# Minibinder replacements against a DUF3830 family protein

The target is a DUF3830 family protein from Eubacteriales, possibly a single domain of it.

Target sequence: MKKLKFTFHGKDLYADMLTEEAPLTCEAVEKACPFTTRWVHAKIVYNEVFCPTTIEGPKFRENPIPNVPGDIGFYDLPQCICCWHGDMKPLGAGNVFARFTPEQMAAFHEETVGMWEETGCPVTVDVVEEV

Starting minibinder: GPKIKVEEDIIRATSEDGDNRYVAFPFNGKWHLYVLENLKDPDKATIKKRIFPSKEEALDRILEDLNQ

Structure prediction before any mutation:
């Protein structure tokens, strides 16, 4: 199973990649990894962090579903990965290519809930195969 | 007044009333500035991105916005 791995605050935090629902987006993300970028906390949606990338994904929304807590989306025009790590303001359809399990989201939320004051925190993004 | 912190690899700023927040950092050979606006009104709150060739230009934009 392929997992998206975020490394920051001295920890590795994981999400499950949706390779059946968003195969092209997952492939584009994997080809760019590993890379380092920075978190931006989008408090305006409550519990969202995102990071800029240089990823050129599909020019269409491959898995366009309304975002819910635990979703991870890729937005091609801004070229960013967005992570919703808790209660969030409703958004229109994004391109969801990965998702936290409840346990993964709780761990990620613990490390990101205070990120509003530490916006710009470095993060390394990678794709790993785990058994 | 507004709160501004300039470090080597990041600029952070918040308007005096807390309604706007700024973060800028180097990425992909340029300086990326994120501007969060209208933070006191959840229905109007927005985020915008601007890209500058240098730290100085990103800082100049932040200072210009804070003087508005």
């Amino acid at each position: 199973m392929k997992k998206l791995k975020f490394t920051f605050h001295g920890k590795d935090l994981y999400a499950d990649m949706l390779t059946e629902e968003a195969p092209l987006t997952c492939e584009a993300v994997e080809k760019a990894c590993p890379f380092t970028t920075r978190w931006v906390h989008a408090k305006i949606v409550y519990n969202e962090v995102f990071c800029p990338t240089t990823i050129e994904g599909p020019k269409f929304r491959e898995n366009p579903i309304p975002n819910v807590p635990g979703d991870i989306g890729f937005y091609d025009l801004p070229q960013c990965i967005c992570c919703w790590h808790g209660d969030m303001k409703p958004l229109g359809a994004g391109n969801v290519f990965a998702r936290f399990t409840p346990e993964q989201m709780a761990a990620f939320h613990e490390e990101t809930v205070g990120m509003w004051e530490e916006t710009g925190c470095p993060v390394t993004v990678d794709v790993v195969e785990e058994v | 007044g507004p709160k501004i912190k300039v470090e080597e690899d990041i600029i952070r700023a918040t308007s005096e009333d807390g309604d706007n927040r700024y973060v800028a950092f180097p990425f992909n050979g340029k300086w990326h500035l994120y501007v969060l606006e209208n933070l006191k009104d959840p229905d109007k709150a927005t985020i915008k991105k601007r890209i500058f060739p240098s730290k100085e230009e990103a800082l100049d934009r932040i200072l210009e916005d804070l003087n508005q």

All structures and outcomes here are predicted by computation; none is measured.

## The sheet and loops facing Trp116

Trial 1. What happens when binder arginine 21 changes to lysine and asparagine 28 to aspartate?

Prediction: Binding is stronger, and this design becomes the running best. On the third strand, Lys21 keeps arginine's contact and backbone hydrogen bond with target Trp116 but loses the salt bridge to target Glu117. In the loop, Asp28 rests against target Thr54 as asparagine did. These contacts do not explain the gain, and neither replacement can be credited alone.

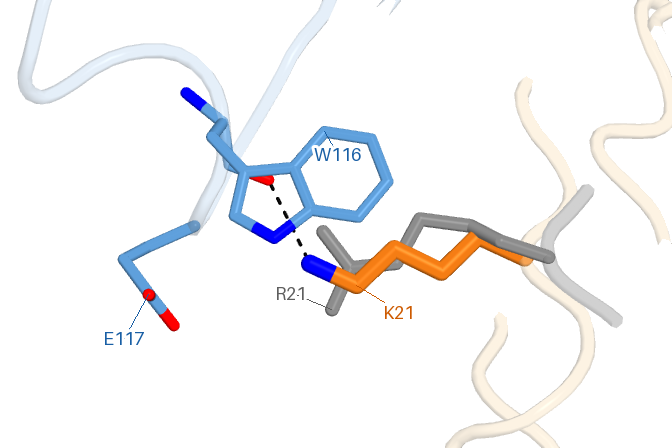
Binder arginine 21 to lysine beside target Trp116 and Glu117, with the old side chain gray, the new one orange and target residues blue. Dashes in these pictures mark polar contacts in a single prediction; the text follows the consensus of the predictions, so the two can differ.

Trial 2. How does the binder respond to changing leucine 39 to glutamate?

Prediction: It binds more strongly, so Glu39 joins the running best. This loop position trades contact with target Trp116 for contact with target Lys43, whose positive charge plausibly suits a polar partner better than leucine. Nearby, binder Pro42 meets target Tyr46 and binder Ile47 meets target Ala42.

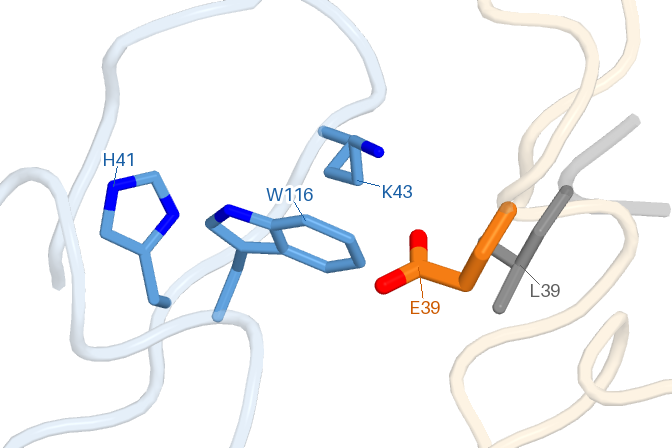
Binder leucine 39 to glutamate, with target His41, Lys43 and Trp116.

## The strands across Thr119 and Arg38

Trial 3. What follows from changing binder valine 23 to lysine?

Prediction: Binding is far weaker than for the running best. Val23, on the third strand, nestles against target Val40 and Thr119, whereas the lysine variant cannot be placed reliably on the target. A long, charged side chain probably fits poorly in this close space.

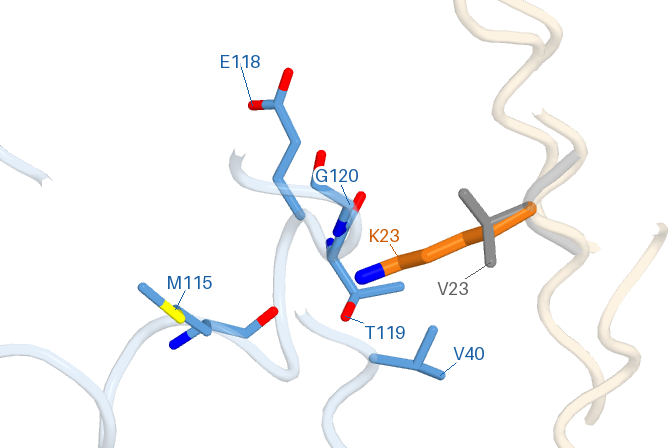
Binder valine 23 to lysine, overlaid on the earlier design's pose, with target Val40, Thr119 and Gly120.

Trial 4. What if binder lysine 21 changes to leucine and phenylalanine 27 to tyrosine?

Prediction: The pair greatly weakens binding. Leu21 still touches target Trp116 but cannot make the hydrogen bond that Lys21 forms, in the running best, with the backbone of target Glu117. Further along the strand, Tyr27 keeps phenylalanine's contacts with target Thr37, Pro52, Thr53 and Thr54. The lost bond or the added hydroxyl could be responsible.

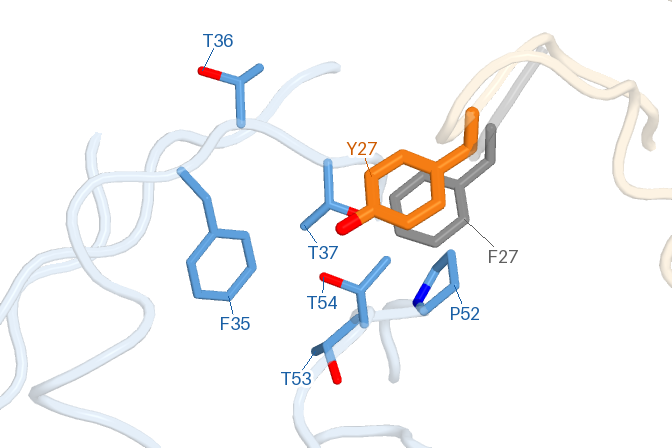
Binder phenylalanine 27 to tyrosine, with target Thr37, Pro52, Thr53 and Thr54.

Trial 5. What is the effect of changing binder aspartate 9 to glutamate?

Prediction: Binding is about the same, and Asp9 stays. Both acids only graze target Arg38 from this loop, so the extra length appears to buy nothing.

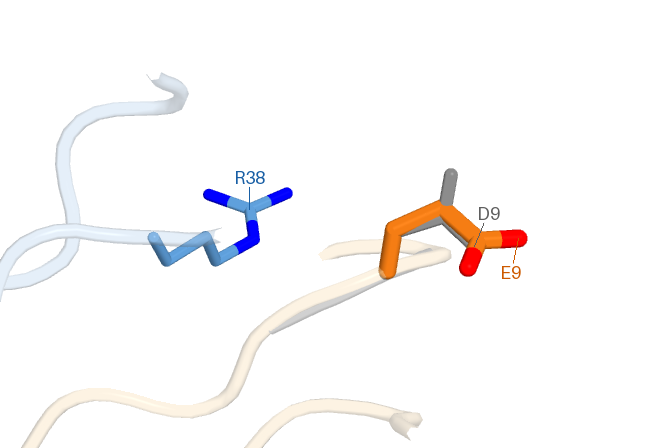
Binder aspartate 9 to glutamate beside target Arg38.

Trial 6. How does changing binder aspartate 28 to serine affect binding?

Prediction: There is little difference, and the running best keeps Asp28. Aspartate leans on target Thr54, while serine hardly reaches it. Neither that contact nor the charge seems essential.

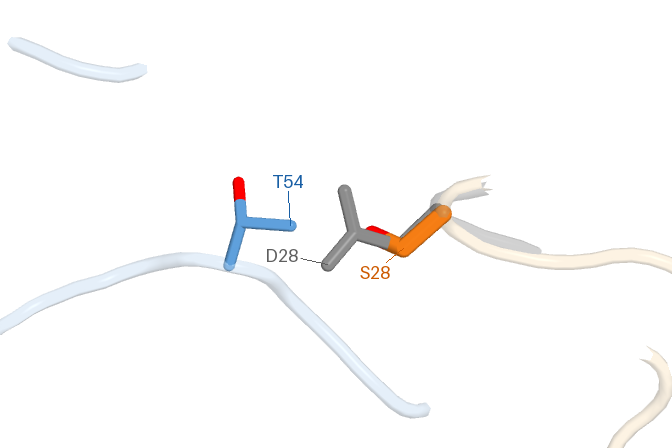
Binder aspartate 28 to serine beside target Thr54.

Trial 7. What happens when binder lysine 21 changes to glutamate?

Prediction: Binding weakens, so Lys21 stays. Glu21 forms a salt bridge with target Lys43 but gives up the contact with target Trp116 and the hydrogen bond to target Glu117. An acid cannot ordinarily donate a hydrogen bond to a backbone carbonyl, and the new bridge apparently fails to compensate.

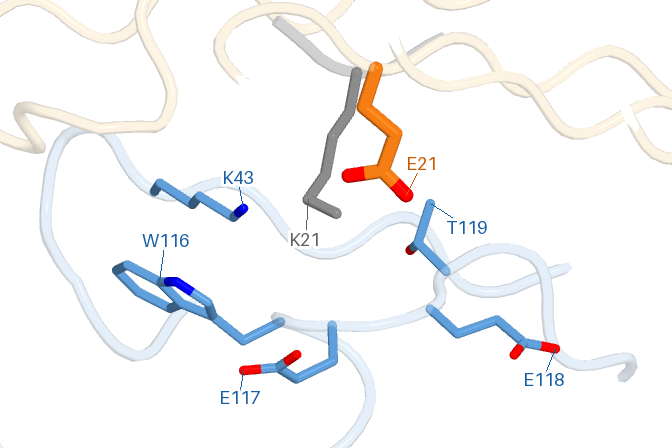
Binder lysine 21 to glutamate, with target Lys43, Trp116 and Glu117.

Trial 8. What comes of changing binder isoleucine 10 to tryptophan?

Prediction: Binding is essentially unchanged, and Ile10 remains. From the second strand, tryptophan keeps isoleucine's contacts with target Arg38 and Gly120 and also reaches target Cys121. However, binder Arg12 loses its hydrogen bond to the backbone of target Thr119, so gains and losses may cancel.

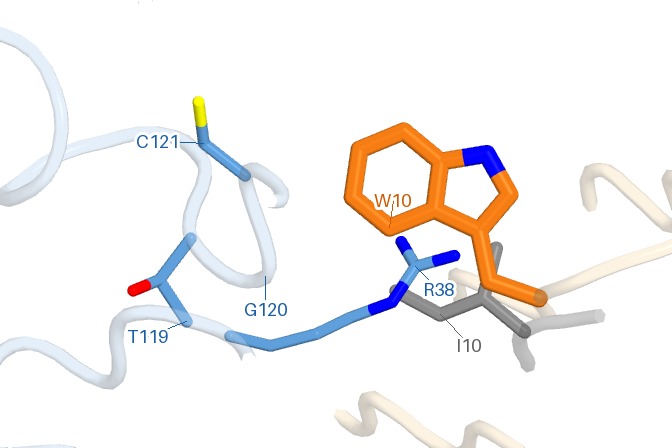
Binder isoleucine 10 to tryptophan, with target Arg38, Gly120 and Cys121.

## The aromatic patch and its borders

Trial 9. What if binder phenylalanine 25 changes to glutamine and tyrosine 34 to phenylalanine?

Prediction: Binding is much weaker, and no dependable bound arrangement emerges. In the running best, Phe25 on the third strand covers target Arg38, Val40 and Pro52, while Tyr34 on the fourth lies against target Val40 and Phe50. Putting a polar amide on this largely nonpolar patch is the likelier cause, though the replacements are not separated.

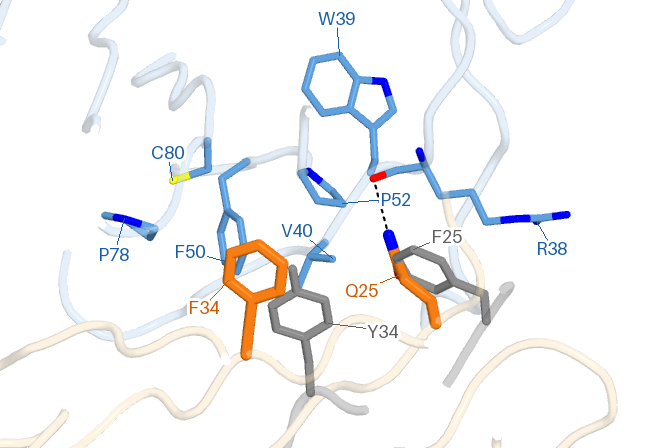
Binder phenylalanine 25 to glutamine and tyrosine 34 to phenylalanine, with target Arg38, Val40, Phe50 and Pro52.

Trial 10. How does the design fare when binder lysine 21 changes to alanine and tyrosine 34 to valine?

Prediction: It binds far more weakly. Ala21 loses lysine's hold on target Trp116 and Glu117 and makes no lasting contact. Val34 still touches target Val40 and Phe50, but has less surface to offer than a ring. Either truncation, or both, may account for the drop.

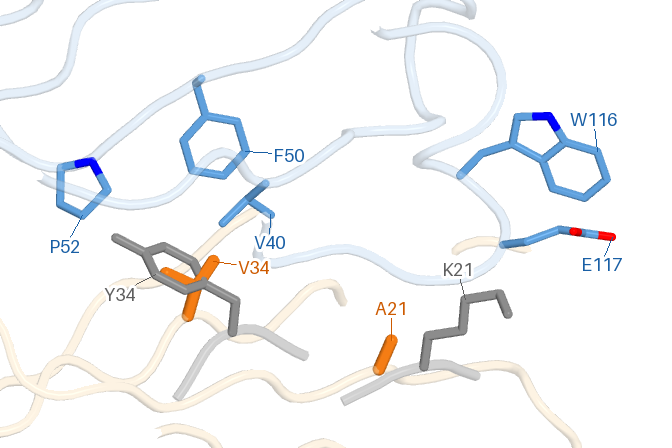
Binder tyrosine 34 to valine and lysine 21 to alanine, with target Val40, Phe50, Trp116 and Glu117.

Trial 11. What does changing binder glutamate 39 to tyrosine do?

Prediction: Binding holds roughly level, and Glu39 is retained. Tyr39 keeps the contact with target Lys43 and hydrogen-bonds to it through the backbone, while also touching target Trp116 and bonding to its backbone. Binder Leu36 and Ile47 lose contacts with target Val40 and Ala42, perhaps offsetting this. Position 39 seems not to require a negative charge.

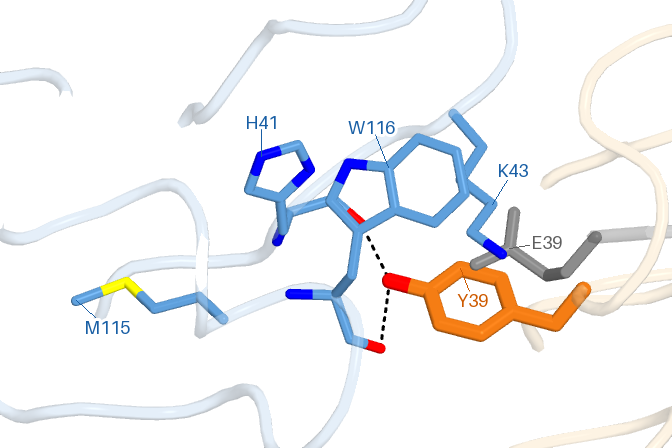
Binder glutamate 39 to tyrosine, with target Lys43 and Trp116.

Trial 12. What results from changing binder lysine 21 to aspartate and leucine 36 to proline?

Prediction: Binding is far weaker. The binder shifts on the target, and Asp21, like Glu21 before it, abandons target Trp116 and Glu117 for a salt bridge with target Lys43. Pro36 loses leucine's contact with target Val40 and, lacking a backbone amide hydrogen, may disturb the fourth strand. The share due to each replacement is unknown.

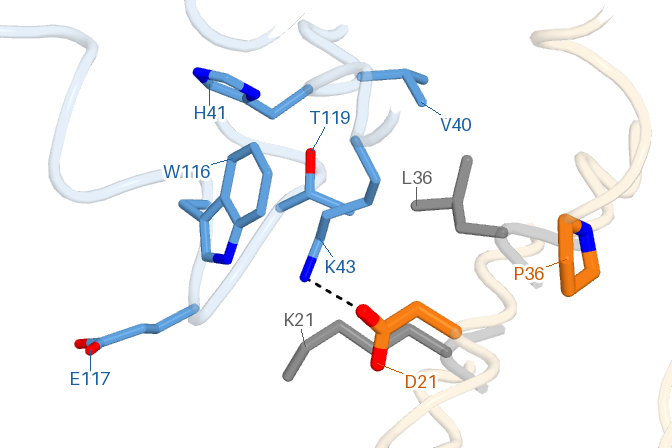
Binder lysine 21 to aspartate and leucine 36 to proline, with target Val40, Lys43, Trp116 and Glu117.

Trial 13. What happens when binder alanine 45 changes to valine?

Prediction: Binding barely moves, so Ala45 stays. Both side chains sit against target Lys43 and Ile44 from this loop, and the added nonpolar bulk reaches no new partner.

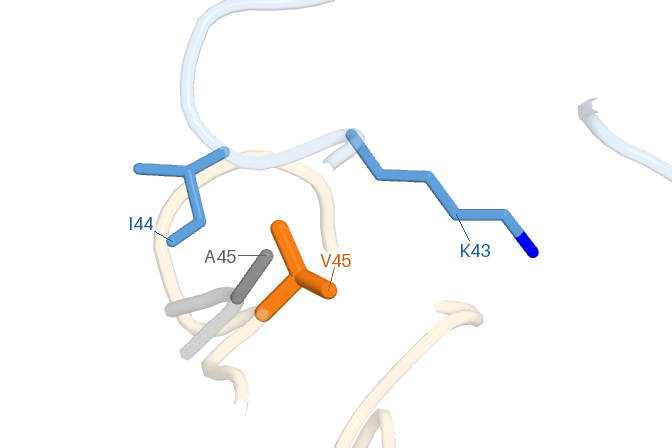
Binder alanine 45 to valine, with target Lys43 and Ile44.

Trial 14. What is the effect of changing binder phenylalanine 25 to tyrosine?

Prediction: Binding becomes much weaker. Phenylalanine's seat on target Arg38, Val40 and Pro52 gives way to an uncertain placement of the binder. Only a hydroxyl is added, which suggests that this site lacks room or a partner for a polar group, consistent with the glutamine in trial 9.

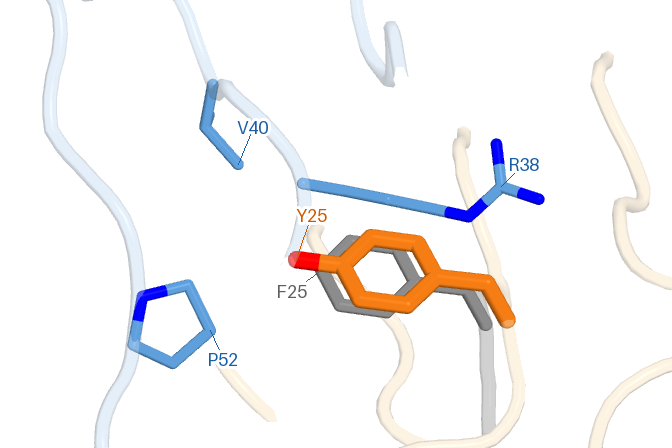
Binder phenylalanine 25 to tyrosine, with target Arg38, Val40 and Pro52.

## The flanks near Ile44 and Thr119

Trial 15. How does changing binder alanine 45 to serine affect binding?

Prediction: Binding strengthens, and Ser45 enters the running best. Serine exchanges alanine's nonpolar contacts with target Lys43 and Ile44 for a hydrogen bond to the backbone of target Ile44. Since valine made no difference, that bond is a plausible cause. Binder Lys21 also gains a salt bridge to target Glu117.

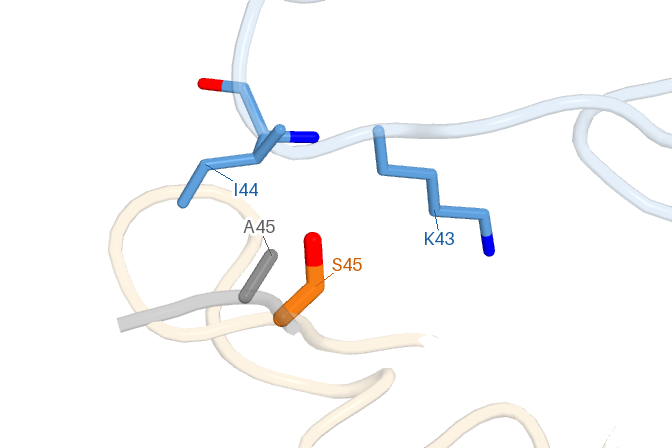
Binder alanine 45 to serine, with target Lys43 and Ile44.

Trial 16. What if binder valine 23 changes to leucine and aspartate 43 to tryptophan?

Prediction: Binding is far weaker than for the running best. Leu23 keeps the contact with target Thr119 and extends to target Gly120, while binder Phe25 loses touch with target Val40, possibly through crowding. In the loop, binder Trp43 rests against target Val45 and Lys89, forfeiting aspartate's hydrogen bond to target Tyr46 and salt bridge to target Lys89. Either replacement could explain the loss.

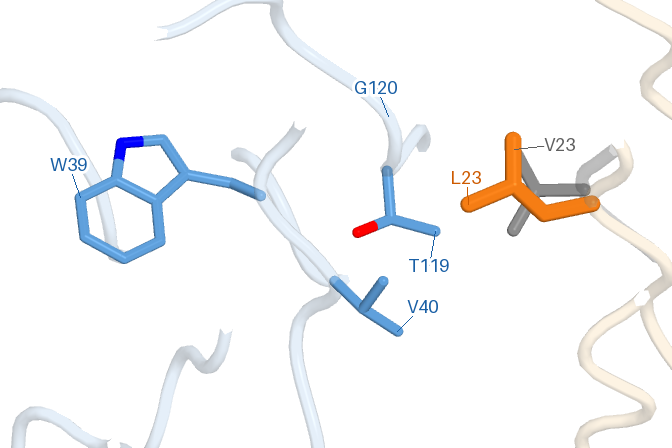
Binder valine 23 to leucine, with target Val40, Thr119 and Gly120.

## What this target wants from a binder

The best design overall comes from trial 15. It carries Lys21, Asp28, Glu39 and Ser45, and its confidently modelled interface is predicted to bind far more strongly than the start.

Final minibinder: GPKIKVEEDIIRATSEDGDNKYVAFPFDGKWHLYVLENEKDPDKSTIKKRIFPSKEEALDRILEDLNQ

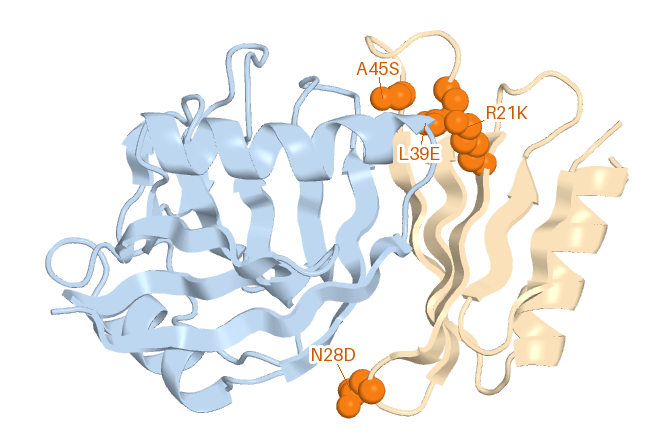
The final complex, with the target pale blue, the binder pale orange and side chains that differ from the start as orange spheres.

The predictions favor a nonpolar center, with binder Phe25 on target Arg38, Val40 and Pro52 and a compact Val23 against target Thr119. Binder Phe27, Tyr34 and Leu36 are worth keeping, though each is replaced only alongside another residue.

Around that center, they favor polar partners: a long, positive side chain at binder position 21 for target Glu117, glutamate or tyrosine at 39 for target Lys43, and serine at 45 for the backbone of target Ile44. Binder Asp43 pairs with target Tyr46 and Lys89, although its contribution is not isolated. Binder positions 9, 10 and 28 tolerate the alternatives tried.

The clearest things to avoid in the binder are a polar group at 25, lysine at 23 and an acid at 21. Extra contacts alone do not ensure stronger predicted binding, as the large rings tried at 10 and 39 show.